User: What surface does this antibody Fv cover on its target, a bacterial TfoX N-terminal domain-containing protein?

Target: MPNDHQKPKPKKAKIKDPNAEHFFQLLDAQSPTTSRAMFGGYGFYSEGGPMYALYAIDQVYFKVDDANRPHFESAGQGPFIWDGGEKPTAMSYFSIPSEDWQNPDKLIEWITLAQQAADRAAAKNPKKKPRKIP

Starting Fv: VH: QVQLVQSGAEMKKPGASVKVSCKASGYTFEDHDIHWVRQAPGQGLEWMGWIFPELDLTNYAQKFQDWVTMTRDTSINTAYMELRLRSDDTAVYYCAREVEEDEVPGLADWGQGTLVTVSS VL: DIQMTQSPSFLSASVGDRVTITCRASQGIKNYLAWYQQKPGKAPKLLIYAASILQRGVPSRFGGSGSGTEFTLTISSLQPEDFATYYCQQRLGKTSTFGPGTKVEIK

Folding the sequences together gives this model.
């Protein structure tokens, strides 16, 4: 089947990694989310918009910029460290407290912070557009 | 139509570096891993690594860890592979776009290859 | 590191023959295996992904099977244009490995 060529692929398949599928369902329940397999993990996207979270090495990390970083740091959270390249690199994607995955009110707050950071980044890139806000 | 167009052939000496470019068109460049694969004359395919352009995220084969650098410029949809050359690095260097179907990836689109000749 | 082997390294066959090429992984890779065809002087061409699914535009005489550690590529009736070298590739997780290749010559 074609992928990515001029025609968007319908989003209907379950994520094959059960742990990633679990996190995807938690995110999608709070805010419409799509996923794509890449870099040996998954990117999680606002529906019709930019990537706001990623799944790598059995964990999910949320997009961070200067505006939202204090929220993550105040909760004791830090960056995903990638070590597949020349040297370990701190990514602008941070964890959230593990207990907040089971708290919908907290989880939607984290999702919103990440989506806003992704939208700000997309607004600076003329090739990308932020998600449409209802 | 997806296309990956690579830079032209290079002739180099051991100890020099080469930087091969791969200009992409026909898809959203940032959204797919670009792999680099080389092939020495008469030999098989050898995977070197990939870059995910959206995040500037790279992953190298252990053999190339201290020798290769993969970069990209998202403003011109171009991936780069730079290699510090040794005498046995003569090969054709390919870029390839990874796509997934049912979350199982494959290298569906390939550049035309770039011959790098290293001679002492 | 996941190592890949292929057998045979080389085969010679007649037009119309059924050809089977085997690929073996040093550890389980589920169905994260692809097959490529490469003709002299050309870039590789994706034939099969997910161990068994034909890439669009690939003739139906090509088929793939297997999972885990053992995989096969079958050409049900070899054609003159199938003279090429065939490579398997594993892509489990964040790294990848190609098999050493199988060169197919037409008698």
């Amino acid at each position: 089947m074609p992928n990515d060529h001029q025609k968007p692929k319908p989003k209907k398949a379950k994520i094959k990694d059960p742990n990633a599928e679990h996190f995807f369902q938690l995110l999608d329940a709070q805010s419409p989310t799509t996923s794509r397999a890449m870099f040996g993990g998954y990117g999680f996207y606002s529906e019709g918009g930019p990537m706001y979270a990623l799944y790598a090495i059995d964990q999910v990390y949320f997009k961070v910029d200067d505006a939202n970083r204090p929220h993550f740091e105040s909760a004791g959270q830090g960056p995903f460290i990638w070590d597949g390249g020349e040297k370990p690199t701190a990514m602008s994607y941070f964890s959230i407290p593990s207990e907040d995955w089971q708290n919908p009110d907290k989880l939607i707050e984290w999702i919103t912070l990440a989506q806003q950071a992704a939208d700000r980044a997309a607004a600076k890139n003329p090739k990308k557009k932020p998600r449409k806000i209802p | 139509q997806v296309q990956l167009v690579q830079s032209g052939a290079e002739m180099k000496k051991p100890g020099a570096s080469v930087k091969v470019s791969c200009k992409a068109s026909g898809y959203t460049f940032e959204d797919h891993d670009i792999h680099w694969v080389r092939q020495a004359p008469g030999q098989g395919l050898e995977w070197m690594g990939w870059i995910f352009p959206e995040l500037d995220l790279t992953n190298y084969a252990q053999k190339f860890q201290d020798w290769v650098t993969m970069t990209r410029d998202t403003s011109i949809n171009t991936a780069y592979m730079e290699l510090r050359l040794r005498s046995d690095d003569t090969a054709v260097y390919y870029c390839a776009r990874e796509v997934e179907e049912d979350e199982v990836p494959g290298l569906a689109d390939w550049g035309q290859g770039t011959l790098v000749t290293v001679s002492s | 590191d996941i190592q890949m082997t292929q057998s045979p390294s080389f085969l010679s066959a007649s037009v119309g023959d059924r050809v089977t090429i085997t690929c073996r992984a040093s550890q389980g890779i589920k169905n994260y295996l692809a097959w490529y065809q490469q003709k002299p002087g050309k870039a590789p061409k994706l034939l099969i992904y997910a161990a068994s699914i034909l890439q669009r535009g690939v003739p139906s005489r090509f088929g793939g099977s297997g999972s885990g550690t053992e995989f096969t590529l079958t050409i049900s009736s070899l054609q003159p244009e199938d003279f090429a070298t065939y490579y398997c590739q594993q892509r489990l997780g964040k790294t990848s490995t190609f098999g050493p290749g199988t060169k197919v010559e037409i008698k």

Expert: It covers a hydrophobic patch formed by Met38, Phe39, Met51, Trp82, Met91 and Tyr93, along with the Gly84–Gly85 loop and the basic residues Lys16, Arg36, Lys127 and Lys128. Binder residues carry H: or L: for heavy or light chain, target residues have no prefix, and numbering is sequential along each chain. All structures and binding effects here are computed, not measured.

User: How does the mutant with H:L57S and H:E101D fare?

Expert: It is predicted to bind far worse than its parent, the starting Fv. In CDR-H2, H:Leu57 rests against Phe39, Trp82 and Met91, while H:Glu101 in CDR-H3 makes no consistent contact. The mutant cannot be placed reliably, so its contacts are unknown. Small, polar serine probably suits that patch poorly, though the mutations are not separated.

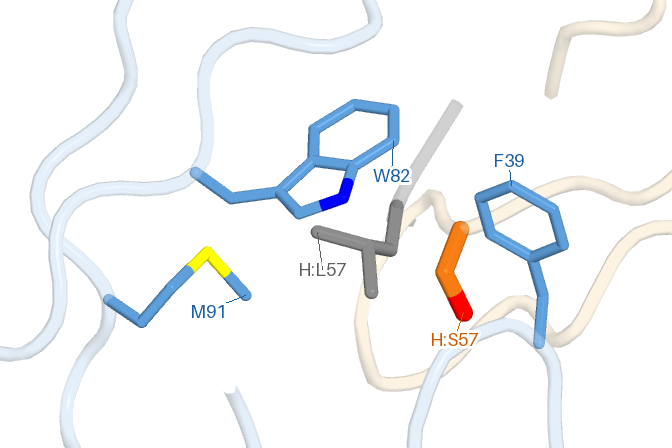
Position H:57 in H:L57S near Phe39, Trp82 and Met91, with the old side chain gray, the new one orange and target residues blue. In every panel, a dashed line is a polar contact in that particular model; the description keeps to bonds found in a majority of the models.

User: What about H:L57M with H:T58L?

Expert: This mutant is a far better predicted binder and becomes the parent. H:Met57 keeps the leucine's contacts and also reaches Phe80. H:Leu58 retains the backbone hydrogen bond to Trp82 but loses the one to Gly85. Flexible methionine may fit the aromatic patch more closely, but either mutation could be responsible.

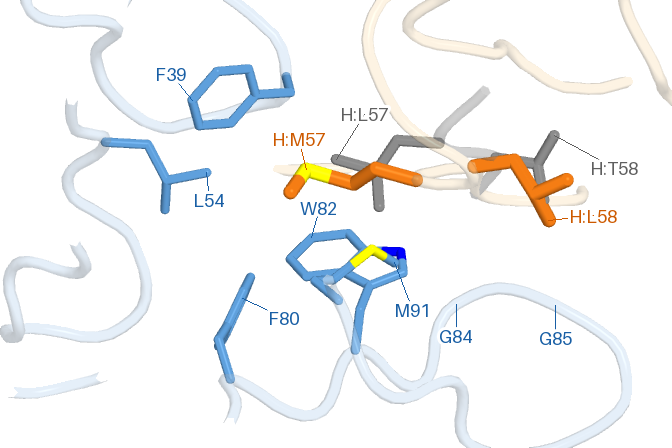
H:L57M and H:T58L with Phe39, Phe80, Trp82, Gly85 and Met91.

User: And H:D33V with H:E100D?

Expert: The pair is predicted to bind worse. In CDR-H1, H:Asp33 hydrogen-bonds to the Phe39 backbone, whereas valine only grazes that residue. In CDR-H3, shortening H:Glu100 preserves contact with Ala37 but breaks the salt bridge to Arg36. Aspartate may lack the reach, although its effect is mixed with the valine's.

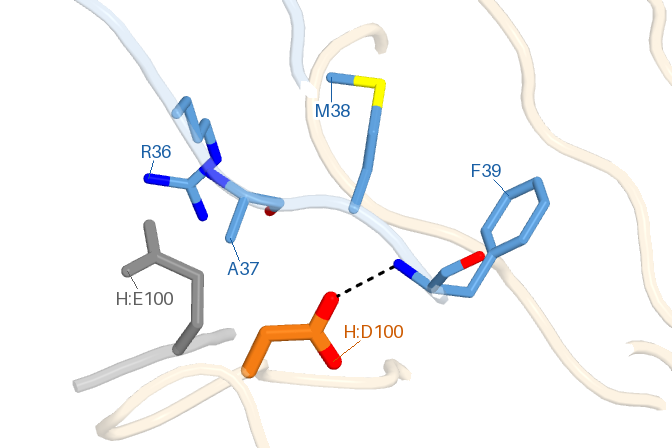
H:E100D beside Arg36 and Ala37.

User: What do H:N59D and L:R91Y do?

Expert: They give a far poorer predicted binder. H:Asp59 moves closer to Gly84 than the asparagine and hydrogen-bonds to the Gly85 backbone. In CDR-L3, L:Tyr91 brushes Phe39 where the arginine brushes Gly40. Meanwhile, H:Phe52 and H:Met57 lose Phe39, and H:Tyr60 loses its backbone bond to Gly84. Disturbed packing plausibly outweighs the gains, with neither mutation singled out.

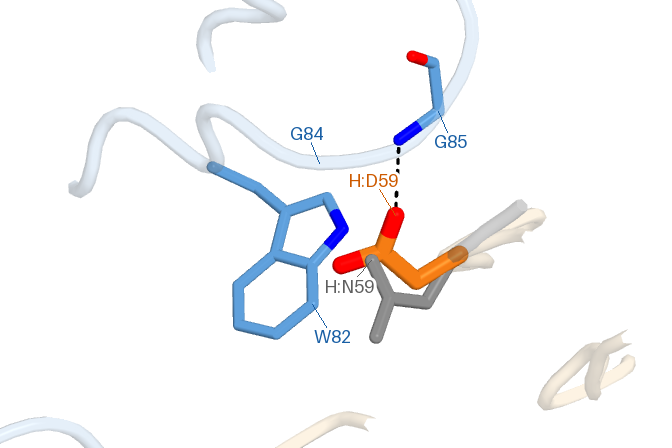
H:N59D beside Trp82, Gly84 and Gly85.

User: How about H:D102E alone?

Expert: It is predicted to bind worse. Either acid at this CDR-H3 position bonds to Lys16 through its own backbone. The bond from H:Asp33 to Phe39 disappears, but the local contacts do not explain the decline.

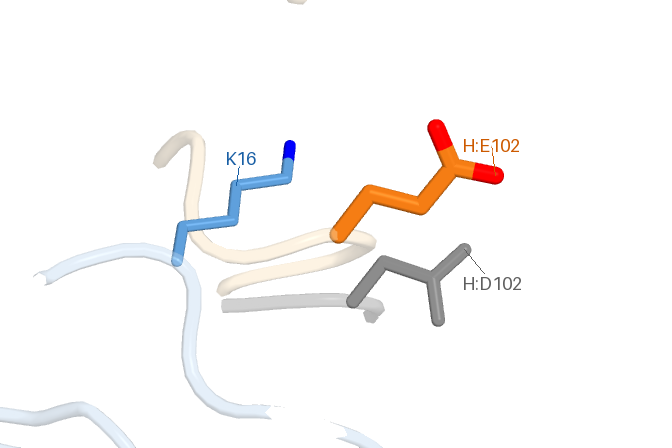
H:D102E next to Lys16.

User: What happens with H:F52H?

Expert: The mutant is a poorer predicted binder. H:Phe52, in CDR-H2, lies against Met38, Phe39 and Met51, while histidine keeps only Met38. Hydrogen bonds from H:His32 to Arg36 and H:Asp33 to Phe39 also go. A smaller, more polar ring seems to cover this greasy surface less well.

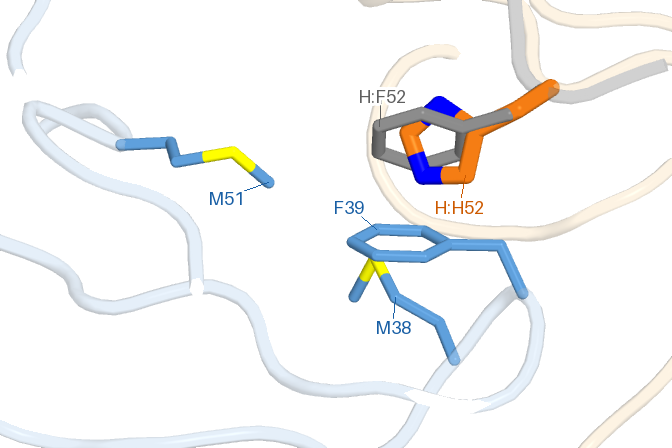
H:F52H among Met38, Phe39 and Met51.

User: And H:T28Q together with H:E54V?

Expert: That combination is predicted to bind far worse. Neither residue at H:28 engages the target consistently. In CDR-H2, valine trades the salt bridge between H:Glu54 and Lys128 for a glancing contact with Met51, and H:Asp33 again loses its bond. The missing charge pair is the likelier cause, though it is not tested alone.

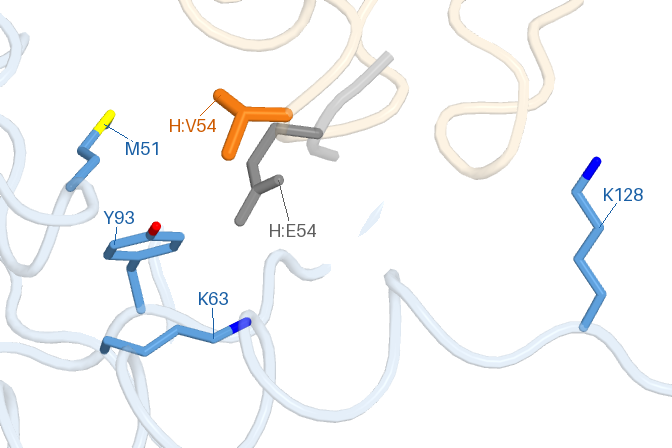
H:E54V with Met51, Lys63, Tyr93 and Lys128.

User: What about H:F52L with L:Y32V?

Expert: The result is a poorer predicted binder. H:Leu52 holds Met38 and Phe39 but gives up Met51, and H:His32 loses its bond to Arg36. Position L:32, in CDR-L1, has no stable contact either way. Hydrophobicity alone may be insufficient at H:52 without the broad ring, although the light-chain mutation could contribute.

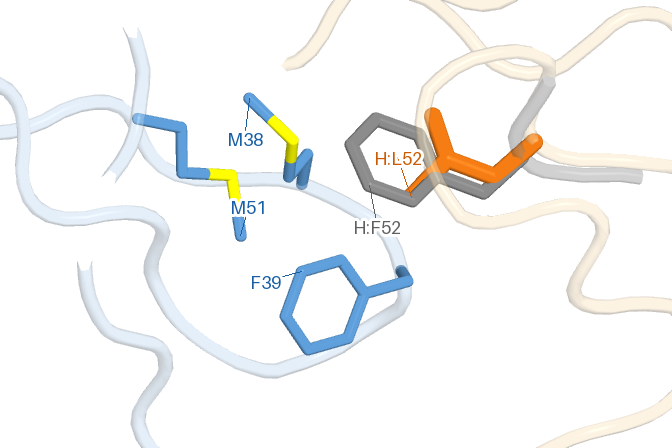
H:F52L among Met38, Phe39 and Met51.

User: How does H:E103D compare with the parent?

Expert: It is predicted to bind worse. H:Glu103, in CDR-H3, touches Ile15, Lys16, Ala37 and Tyr42, hydrogen-bonding to the Lys16 backbone and to Tyr42. Aspartate loses Ile15, Ala37 and the Tyr42 bond, and neighboring H:Asp102 lets go of Lys16. With the charge unchanged, length appears to matter.

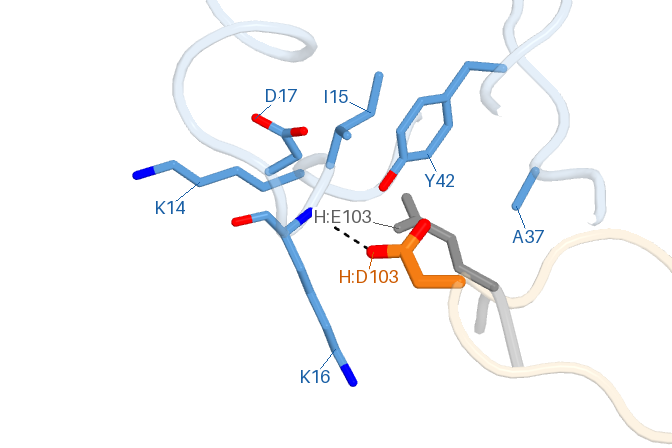
H:E103D with Ile15, Lys16, Ala37 and Tyr42.

User: What does H:D33L do?

Expert: It makes a better predicted binder, which becomes the parent. Leucine gives up the aspartate's bond to the Phe39 backbone and meets that residue only lightly. H:Leu58 regains its backbone bond to Gly85, while H:Glu100 loses Ala37 and H:Glu103 loses Ile15. These contacts do not clearly explain the gain. Removing a charge beside a hydrophobic patch might help, but the earlier valine mutant, which also carries H:E100D, cannot confirm that.

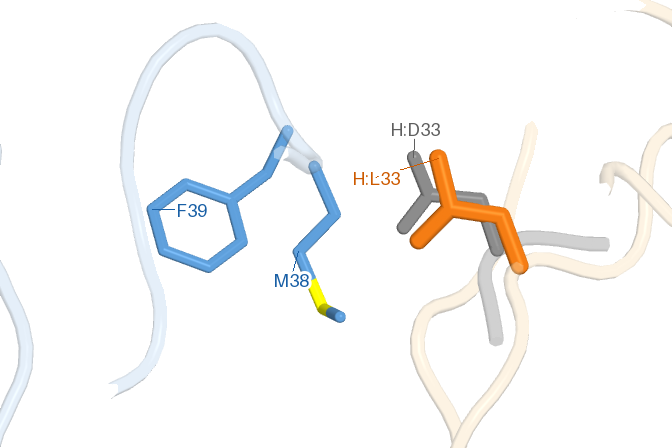
H:D33L beside Met38 and Phe39.

User: And H:E103R?

Expert: This mutant is predicted to bind far worse. Arginine keeps Ala37 and the Tyr42 hydrogen bond, but both it and H:Asp102 lose Lys16. The bond from H:Leu58 to Gly85 also goes. Arginine cannot accept a backbone hydrogen bond as glutamate does, and its positive charge probably suits this lysine-rich stretch poorly.

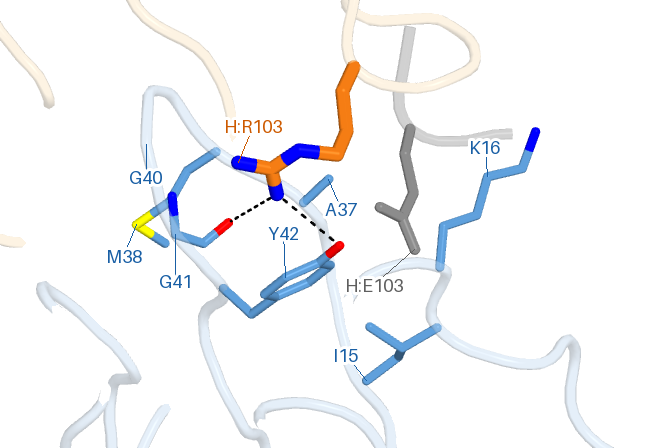
H:E103R with Lys16, Ala37 and Tyr42.

User: What about H:L58I with H:E103A?

Expert: Together they yield a poorer predicted binder. H:Ile58 preserves the backbone bonds to Trp82 and Gly85. H:Ala103 merely skims Lys14 and Ala37, without the glutamate's bonds to Lys16 and Tyr42, and H:Asp102 again loses Lys16. That points toward the alanine without clearing the isoleucine.

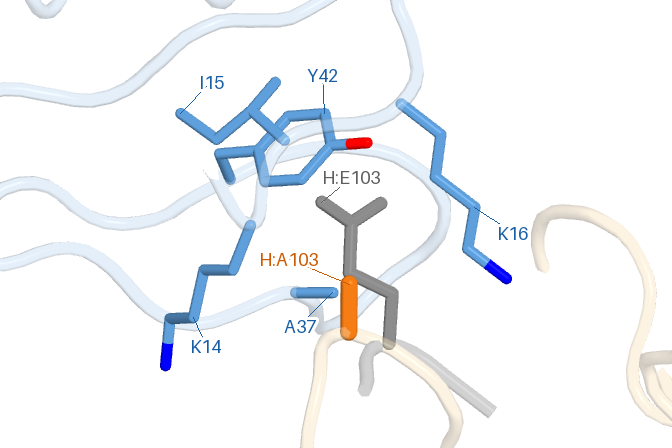
H:E103A with Lys14, Lys16, Ala37 and Tyr42.

User: How do H:Y27N and H:N59Q fare?

Expert: The mutant is predicted to bind better and takes over as parent. Position H:27, in CDR-H1, has no lasting target contact before or after. H:Gln59, in CDR-H2, leans on Trp82 just as the asparagine does in the parent. The contacts leave the gain unexplained, and neither mutation can take sole credit.

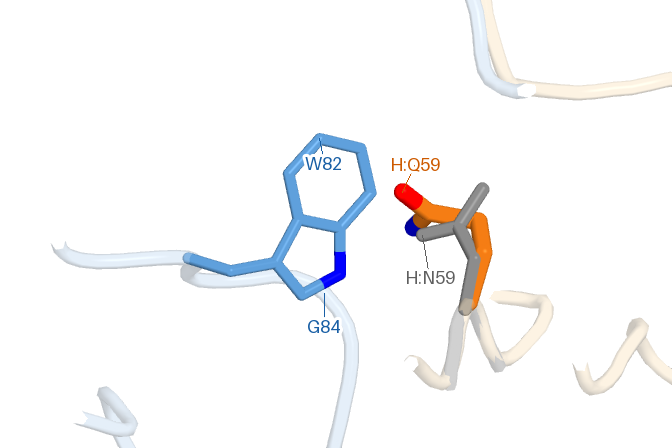
H:N59Q beside Trp82 and Gly84.

User: And H:D31T with H:F52V?

Expert: This is a far poorer predicted binder. H:Asp31, in CDR-H1, has a backbone bond to Arg36 and a salt bridge to Lys128, whereas threonine contacts Tyr45 instead. H:Val52 loses Phe39 and scarcely reaches Met38. H:Glu54 also loses Lys128, and H:Glu30 loses Asn125. Weaker charge pairing and thinner hydrophobic coverage may both contribute.

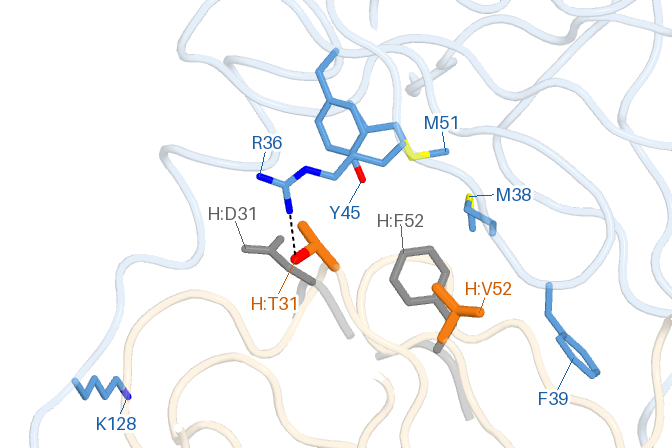
H:D31T and H:F52V with Arg36, Met38, Phe39, Tyr45 and Lys128.

User: What happens with H:L55R?

Expert: It is predicted to bind far worse. Like the leucine, this CDR-H2 arginine lies against Met51 and Tyr93, and it adds hydrogen bonds to Tyr93 and the Met51 backbone. However, it brings positive charge close to Lys63, while H:Leu58 loses its Gly85 bond and H:Gln59 loses Trp82. Repulsion and the cost of burying a charge likely outweigh the new bonds.

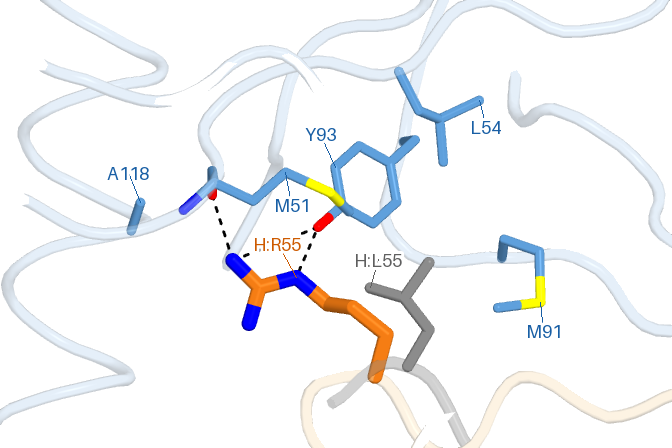
H:L55R with Met51, Leu54, Met91 and Tyr93.

User: What about H:E30T with H:M57W?

Expert: The pair makes a far poorer predicted binder. In CDR-H1, threonine forfeits H:Glu30's salt bridge to Lys127 and hydrogen bond to Asn125. H:Trp57 adds Leu54 and Phe80 to the methionine's contacts in this parent, yet H:Asp31 loses Lys128, H:Thr74 loses Lys127 and H:Leu58 loses Gly85. The lost acid, the bulky ring or both could be responsible.

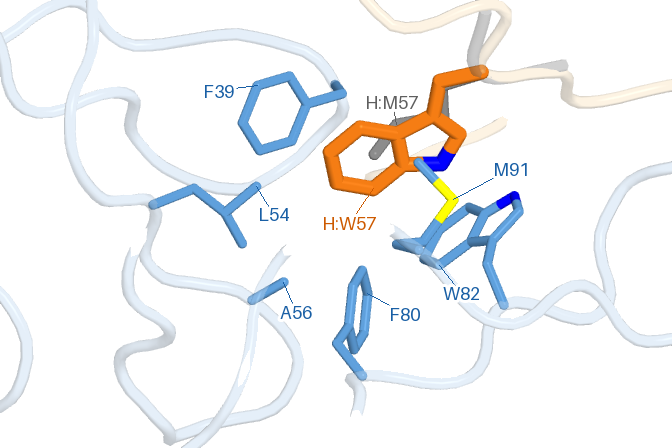
H:M57W among Phe39, Leu54, Phe80, Trp82 and Met91.

User: Which design comes out best overall?

Expert: The Fv carrying H:Y27N, H:D33L, H:L57M, H:T58L and H:N59Q. It is predicted to bind far better than the starting Fv, with a confidently modelled interface.

Its sequence: VH: QVQLVQSGAEMKKPGASVKVSCKASGNTFEDHLIHWVRQAPGQGLEWMGWIFPELDMLQYAQKFQDWVTMTRDTSINTAYMELRLRSDDTAVYYCAREVEEDEVPGLADWGQGTLVTVSS VL: DIQMTQSPSFLSASVGDRVTITCRASQGIKNYLAWYQQKPGKAPKLLIYAASILQRGVPSRFGGSGSGTEFTLTISSLQPEDFATYYCQQRLGKTSTFGPGTKVEIK

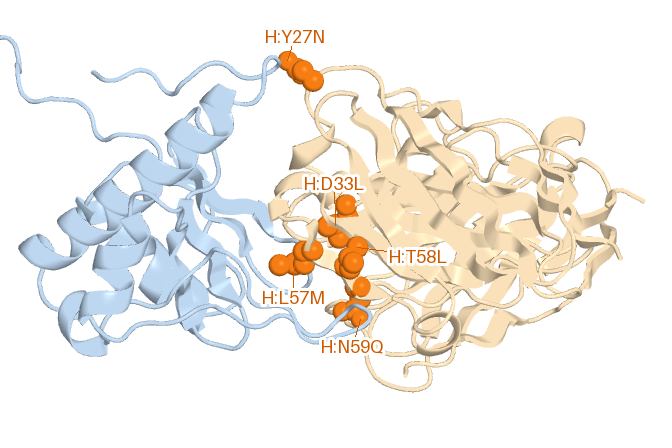
The whole final complex, with the target pale blue, the binder pale orange and side chains that differ from the start as orange spheres.

User: So what does this target want from a binder?

Expert: The predictions favor a hydrophobic CDR-H2 surrounded by acids. In the center, they favor phenylalanine at H:52 against Met38 and Phe39, leucine at H:55 against Met51 and Tyr93, and methionine at H:57 against Phe39, Trp82 and Met91, alongside the untested H:Trp50. The backbones of H:Leu58 and H:Tyr60 hold the Trp82–Gly85 loop, and leucine is preferred to aspartate at H:33.

Around that center, H:Glu30, H:Asp31 and H:Glu54 pair with Lys127 and Lys128, and H:Glu100 pairs with Arg36, though the evidence for these comes from double mutants. Single mutants support aspartate at H:102 and a full-length glutamate at H:103, which spans Lys16 and Tyr42.

The predictions argue against arginine at H:55 or H:103, smaller side chains at H:52, and removing or shortening the acids. Extra contacts alone are a poor guide, especially when they bring like charges together or come at the expense of existing ones.